# Interface edits in a minibinder against a Thermococcus YbhB/YbcL family protein

The target was a YbhB/YbcL family Raf kinase inhibitor-like protein from Thermococcus.

Target sequence: MDLEIGSVFHNGEYIPVEFTCDGENVNPPIFIGHIDPEVKSLVIIMDDPDAPGGTFTHWIAWNIPPLGEIPKGVPKQPEVDAPVHVIQGRNDFGMVGYGGPCPPRGHGIHHYHFKVYGLDTTLNLRPGSGRRELEEAMKGHVVQWGELVGLYRRD

Starting minibinder sequence: MKKFTKRVRKALLLMSMDAAQAGDREAAEVYREALESDDEEKLEELMEYFGISEDEFDELIERELR

All structures and binding effects reported here were predicted by computation, and none was measured in a laboratory.

## 1. L13K+M17F

Given L13K+M17F, the mutant was expected to fall short of the starting design in binding the target. Both positions lay in binder helix 1, where Leu13 had rested on target Met95, and Met17 had nestled among target Cys21, Asn25, Phe93, Gly99 and Cys102. The mutant could not be placed reliably on the target. A charge beside Met95 or a rigid ring at position 17 could have been responsible. The starting design remained the incumbent.

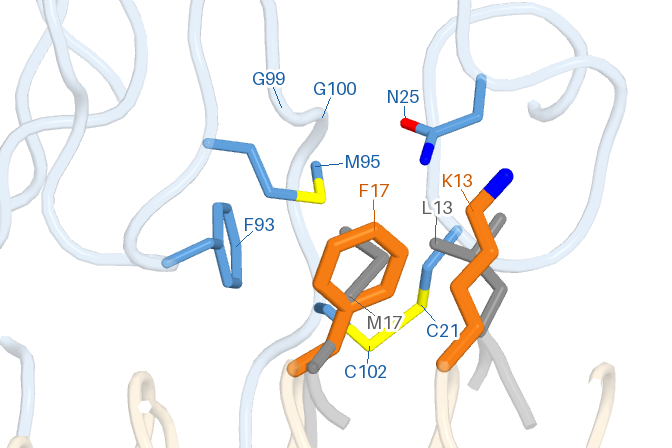
L13K+M17F near target Cys21, Phe93, Met95 and Cys102, with old side chains in gray, new ones in orange and target residues in blue. In every panel, a dashed line is a polar contact in that particular model; some don't hold up in repeat predictions, and the text doesn't count them.

## 2. L13F+E64P

Predicted binding worsened with L13F+E64P, and the pair was dropped. Binder Leu13 had touched target Met95, whereas Glu64, in helix 4, had no consistent partner. The mutant's binding geometry was uncertain. Phenylalanine may have been too bulky, or proline, which lacks a backbone amide hydrogen, may have disturbed helix 4.

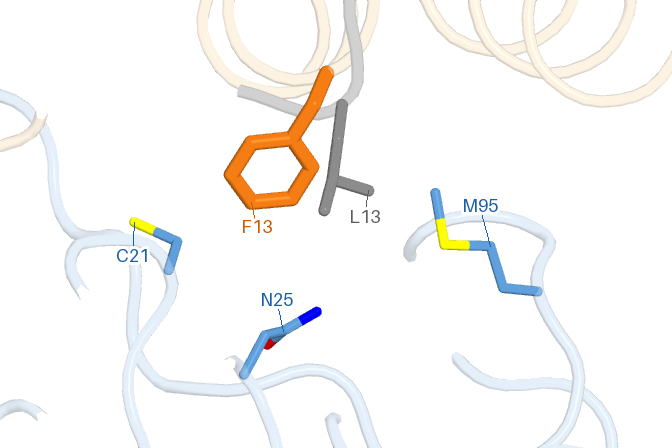
L13F, overlaid on the earlier design's pose, with target Cys21, Asn25 and Met95.

## 3. M17R

M17R lowered the predicted affinity and was not kept. No dependable arrangement of the complex emerged once this helix 1 methionine was replaced. Its site between target Cys21, Phe93 and Cys102 was largely nonpolar, so it probably offered little room for arginine and little compensation for burying a charge.

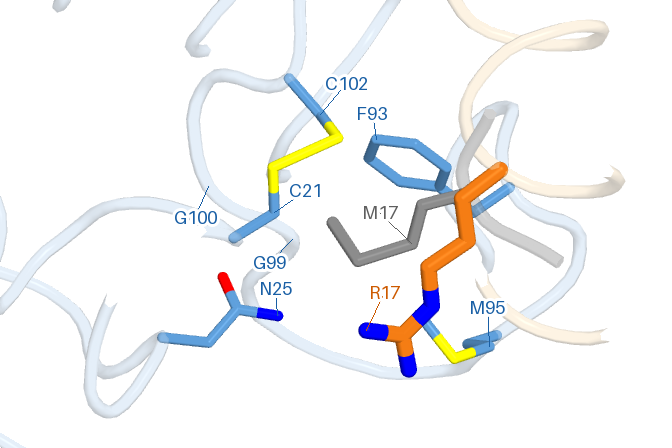
M17R with target Cys21, Asn25, Phe93 and Cys102.

## 4. R32M

With R32M, the mutant was expected to bind less well than the incumbent and was set aside. Arg32, in binder helix 2, had lain against target Gly94 and Met95. Methionine might seem a natural partner for that surface, but the mutant's position on the target was unresolved, leaving no new contacts to explain the loss.

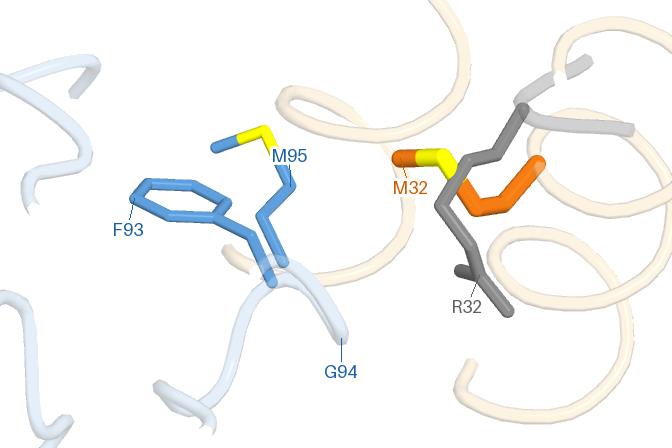
R32M beside target Phe93, Gly94 and Met95.

## 5. A20T+Q21K

Modelled binding declined with A20T+Q21K, so the incumbent stood. In helix 1, Ala20 had touched target Phe93, and Gln21 had fitted against target Phe56, Phe93 and Cys102. The mutant found no well-defined placement. Threonine's branched side chain is less favorable in a helix, and lysine may have been mismatched to the pocket, but their effects could not be separated.

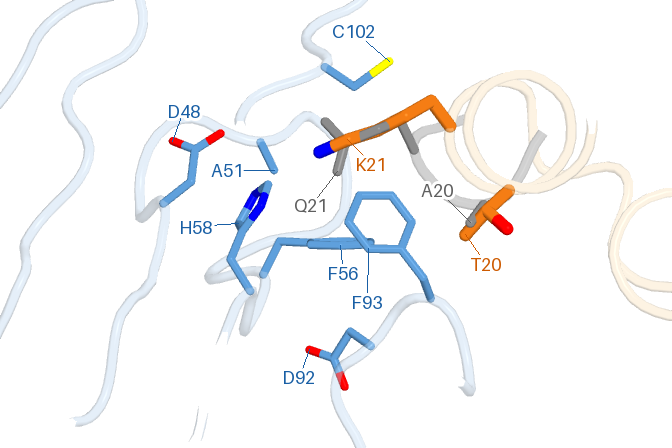
A20T+Q21K with target Asp48, Phe56, His58, Phe93 and Cys102.

## 6. L14Q+A20H

The next mutant carried L14Q+A20H, and its computed affinity was lower. Two nonpolar helix 1 residues had been replaced: Leu14, which lay on target Cys21, and Ala20, which lay on target Phe93. The resulting complex was too uncertain to interpret. Added polarity at position 14 and added bulk at position 20 were both plausible causes, and neither edit was retained.

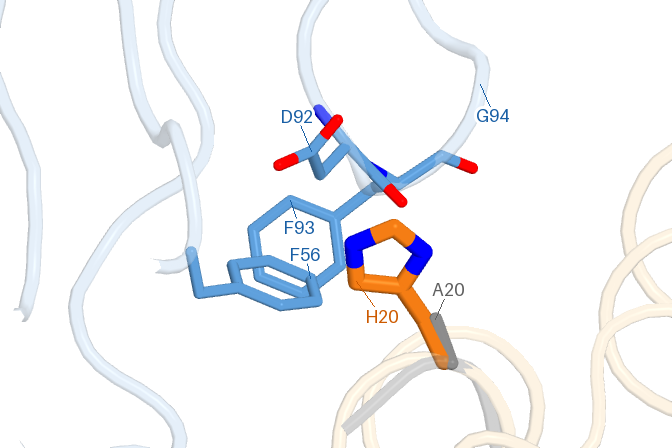
A20H, superimposed on the earlier design's pose, with target Phe56, Asp92 and Phe93.

## 7. Q21E+E41A

Given Q21E+E41A, the mutant was expected to surpass the incumbent by a wide margin in binding the target. Like the glutamine before it, Glu21 in helix 1 lay against target Phe56 and Cys102, but it exchanged Phe93 for Pro103 and Tyr112. It also formed hydrogen bonds to target His58, Tyr112 and the Cys102 backbone. These donors appeared to suit a carboxylate well enough to offset the negative charge of nearby target Asp48.

Elsewhere, binder Ala20 reached target Phe56, Ala22 met target Pro104, and Glu64 formed a salt bridge with target Arg105. Binder Lys10 lost its hydrogen bonds to the backbone of target Cys21 and Gly23. Position 41, in helix 3, had no lasting target contact before or after, making Q21E the likelier cause, although this mutant did not isolate it. Both edits entered the new incumbent.

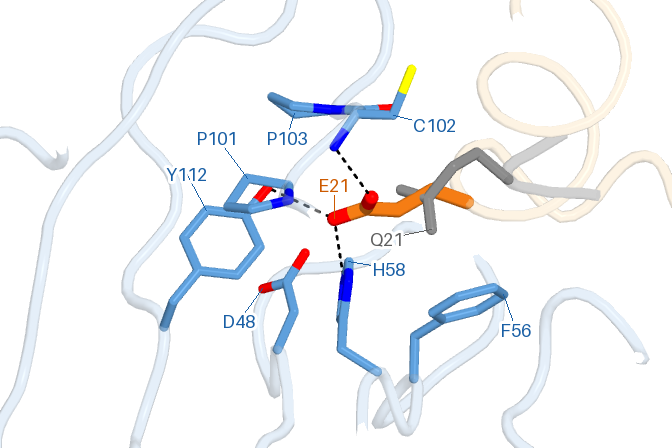
Q21E with target Asp48, Phe56, His58, Cys102, Pro103 and Tyr112.

## 8. M17F

Predicted binding worsened sharply with M17F alone, and the incumbent was unchanged. Binder Met17 had fitted among target Cys21, Asn25, Phe93, Gly99 and Cys102, whereas the phenylalanine mutant had no trustworthy placement. Hydrophobicity alone thus seemed insufficient: a flexible, unbranched chain could probably follow this surface where a flat ring could not.

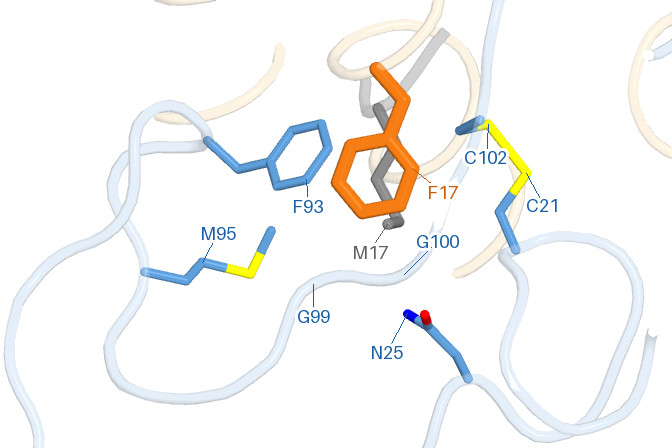
M17F among target Cys21, Asn25, Phe93, Gly99 and Cys102.

## 9. A20L

A20L reduced the modelled affinity and was discarded. Leucine touched the same target rings as alanine, Phe56 and Phe93, but the surrounding contacts shifted. Binder Asp18 gained contact with target Pro104 and the Arg105 backbone, and the backbone of binder Glu64 hydrogen-bonded to Arg105. Meanwhile, binder Leu13 left target Met95, and Met17 left target Asn25 and Gly99. The larger side chain may have levered helix 1 out of its preferred position.

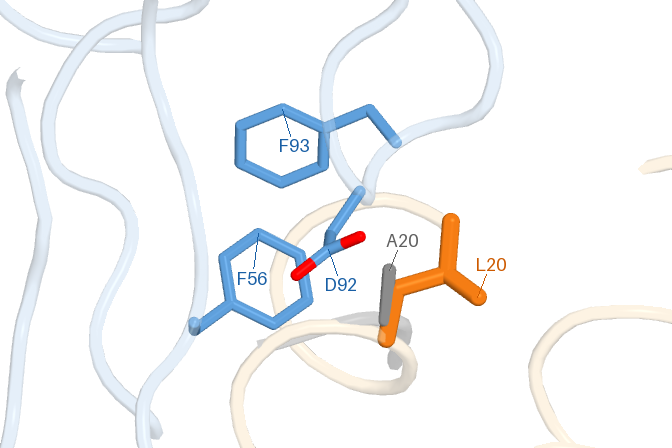
A20L beside target Phe56, Asp92 and Phe93.

## 10. D18S

With D18S, the mutant was expected to bind more strongly than the incumbent, which it replaced. In helix 1, the salt bridge from Asp18 to target Arg154 gave way to a hydrogen bond from serine. Binder Leu13 lost contact with target Met95, as did Met17 with target Asn25. These contacts did not readily explain the gain, though a small neutral hydroxyl may have been less costly to remove from water than a carboxylate.

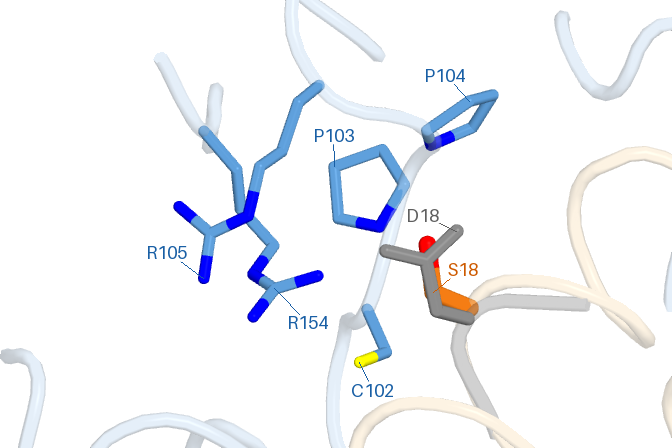
D18S with target Pro104, Arg105 and Arg154.

## 11. E64S

Computed binding held about level with E64S, and the edit was not adopted. Glu64, in helix 4, had formed salt bridges with target Arg105 and Arg154, and its backbone had hydrogen-bonded to Arg105. Serine only grazed Arg105, while binder Met17 regained target Asn25. The salt bridges apparently added little net benefit, as is common when water competes for charged groups.

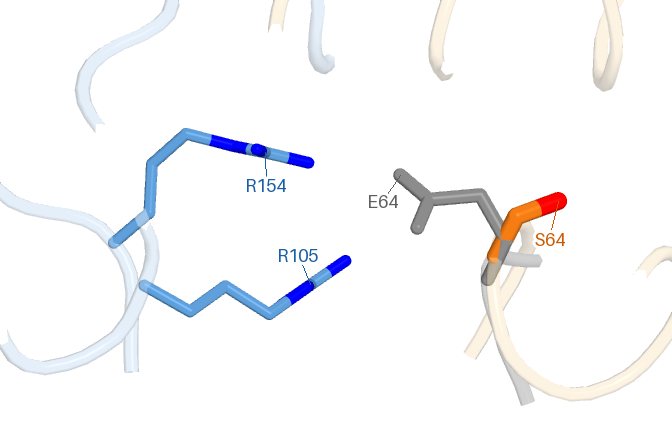
E64S with target Arg105 and Arg154.

## 12. M17F+L46A

For M17F+L46A, predicted affinity fell, and neither edit was carried forward. Binder Phe17 kept methionine's contacts with target Phe93 and Cys102, but gave up Cys21 and Gly99 for Met95. Position 46, in helix 3, did not steadily engage the target in either form. The loss was consistent with that of M17F alone, although L46A could also have affected the binder's own fold.

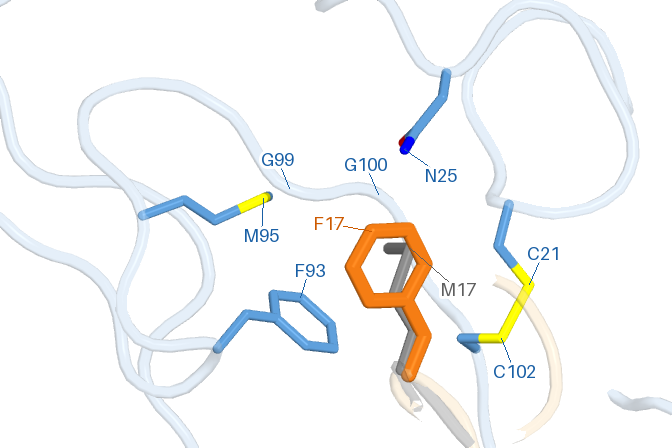
M17F with target Cys21, Phe93, Met95, Gly99 and Cys102.

## 13. E21Q

Given E21Q, the mutant was expected to fall far short of the incumbent in binding, so Glu21 stayed. This reversion isolated position 21 and supported its role in the gain of mutant 7.

The contacts alone did not account for so large a loss. Glutamine still hydrogen-bonded to target His58, Tyr112 and the Cys102 backbone, and even added a bond to Asp48, though it no longer nestled against Tyr112. Binder Met17 also recovered target Asn25. A charged carboxylate may simply have accepted stronger hydrogen bonds in this pocket than a neutral amide.

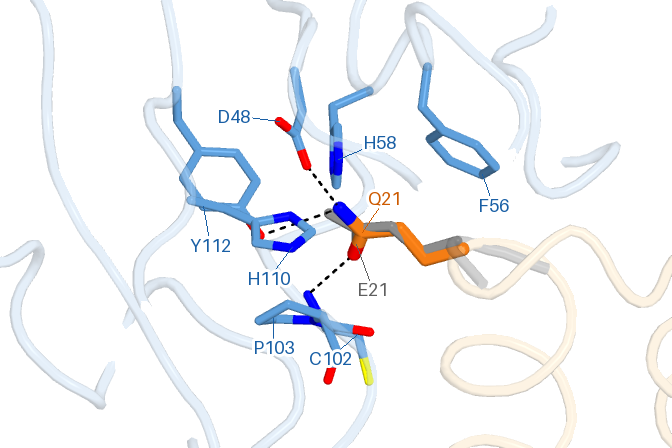
E21Q with target Asp48, His58, Cys102 and Tyr112.

## 14. T5S+L14I

Predicted binding improved with T5S+L14I, and this mutant became the incumbent. Ile14, in helix 1, rested on target Cys21 as leucine had, while loop position 5 remained without a regular target partner. Binder Lys10 gained a hydrogen bond to the backbone of target Gly23, and Met17 extended its contacts to target Asn25 and Gly100. Isoleucine's different branching may have let the helix settle more closely, but neither edit was tested alone.

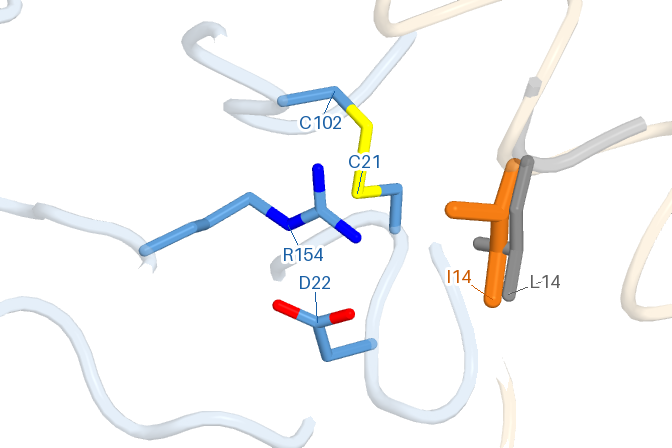
L14I with target Cys21, Asp22, Cys102 and Arg154.

## 15. M17F

M17F, applied to the new incumbent, lowered the computed affinity and was rejected. The ring touched target Phe93, Met95 and Cys102 but missed Cys21, Asn25, Gly99 and Gly100, all of which methionine had reached. Binder Lys10 also lost its bond to target Gly23, and a new contact between binder Arg63 and target Arg105 evidently did not compensate. Shape again seemed to matter more than nonpolar bulk.

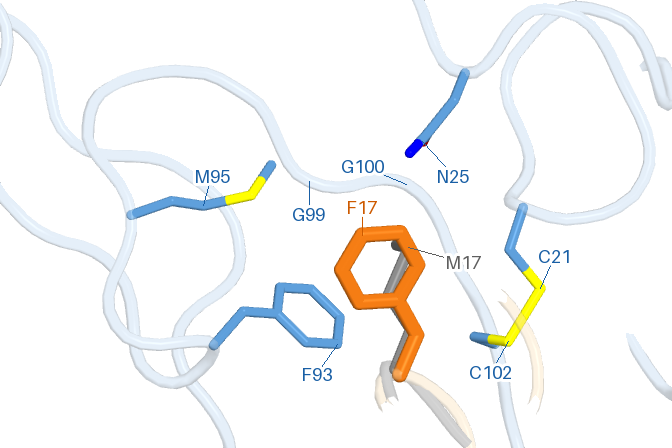
M17F with target Asn25, Phe93, Met95, Gly100 and Cys102.

## 16. E64K

With E64K, the mutant was expected to bind more weakly than the incumbent and was not kept. The salt bridges from helix 4 to target Arg105 and Arg154 disappeared, and lysine placed a positive charge near Arg105. Because serine had been tolerated here, repulsion was a likelier explanation than the missing bridges.

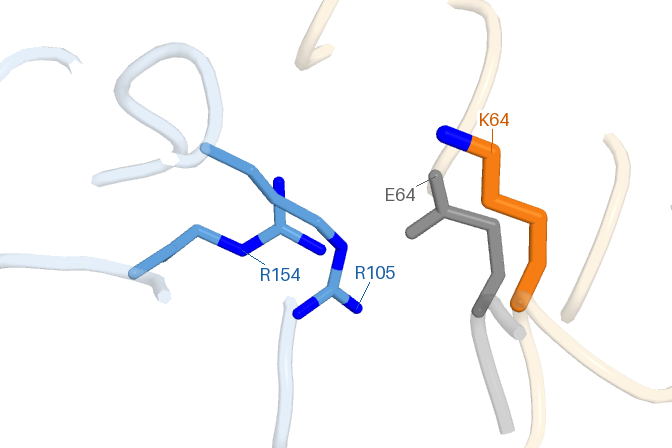
E64K beside target Arg105 and Arg154.

## 17. K10N+E64W

Modelled binding deteriorated greatly with K10N+E64W, leaving the incumbent in place. Lys10, in helix 1, had hydrogen-bonded to the backbone of target Cys21 and Gly23, whereas the shorter asparagine made no persistent contact. In helix 4, tryptophan merely brushed the target arginines that had paired with Glu64. Either the lost lysine bonds or the bulky indole could have contributed, and their shares were unknown.

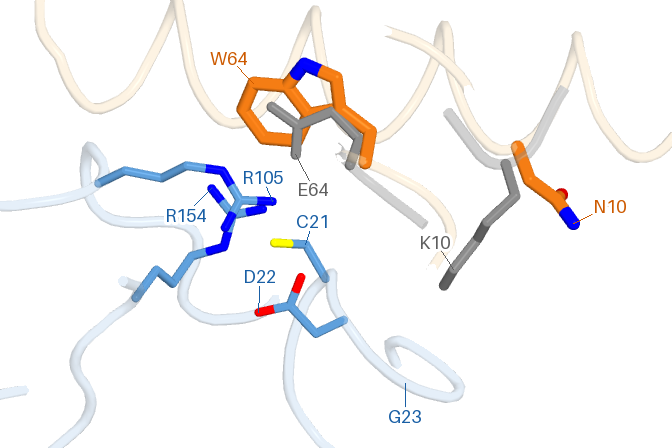
K10N+E64W with target Cys21, Gly23, Arg105 and Arg154.

## 18. R66A

R66A left the predicted affinity about the same and was not taken up. Arg66, in the binder's terminal loop, had sat near the similarly charged target Arg105, while alanine made no sustained contact. A chain end can often move away from an unfavorable neighbor, so there may have been little repulsion to relieve.

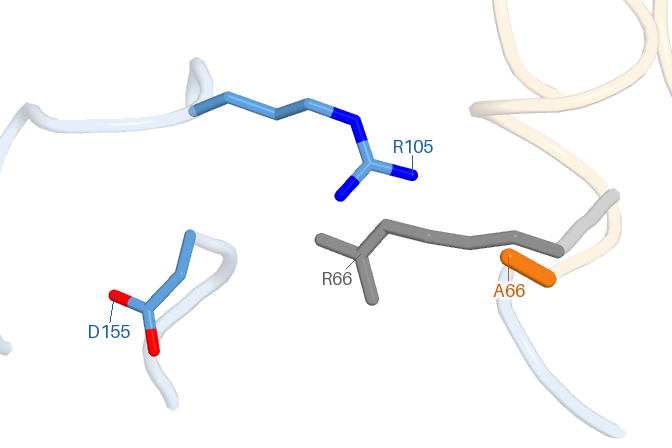
R66A with target Arg105 and Asp155.

## 19. E21D

Given E21D, the mutant was expected to trail the incumbent in binding, and glutamate was retained. Aspartate remained close to target Asp48 and touched Cys102, Pro103 and Pro104, but lost Phe56 and the hydrogen bonds to His58, Tyr112 and the Cys102 backbone. Binder Ser18 also released target Arg154, and Ala22 left target Pro104. Shorter by one methylene, aspartate apparently bore the repulsion without reaching the donors.

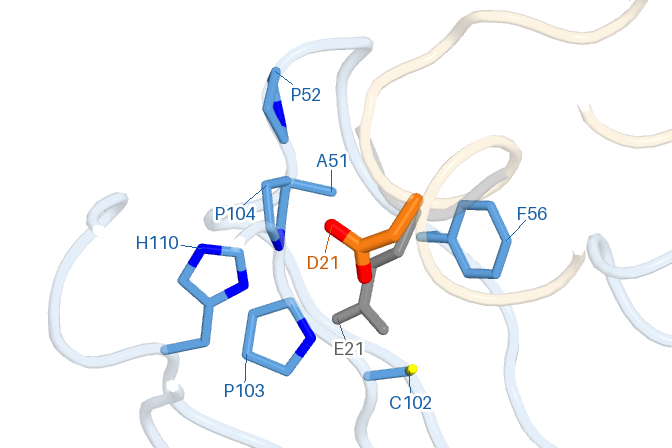
E21D with target Phe56, Cys102, Pro103 and Pro104.

## Final design and target preferences

The best design was mutant 14, which carried T5S+L14I+D18S+Q21E+E41A relative to the start. It was predicted to bind far better than the starting design, and its interface was modelled with confidence.

Final sequence: MKKFSKRVRKALLIMSMSAAEAGDREAAEVYREALESDDEAKLEELMEYFGISEDEFDELIERELR

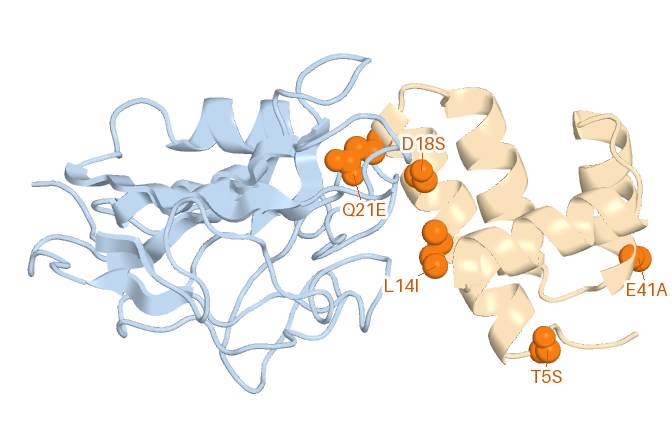
The whole final complex, with the target in pale blue, the binder in pale orange and side chains that differ from the start as orange spheres.

The predictions favored an interface carried by binder helix 1, above all by positions 21 and 17. Position 21 called for glutamate, which combined a negative charge with enough reach for target His58, Tyr112 and the Cys102 backbone. Neither glutamine nor aspartate matched it. Position 17 called for flexible, nonpolar methionine between target Cys21, Phe93 and Cys102, with phenylalanine and arginine both disfavored.

Around these anchors, the predictions preferred small side chains: alanine over leucine at position 20, against target Phe56 and Phe93, and serine over aspartate at position 18, beside target Arg154. Isoleucine at position 14, on target Cys21, and lysine at position 10, reaching the nearby target backbone, were supported only by paired edits. In helix 4, position 64 accepted glutamate or serine, and the feature to avoid there was a positive charge facing target Arg105.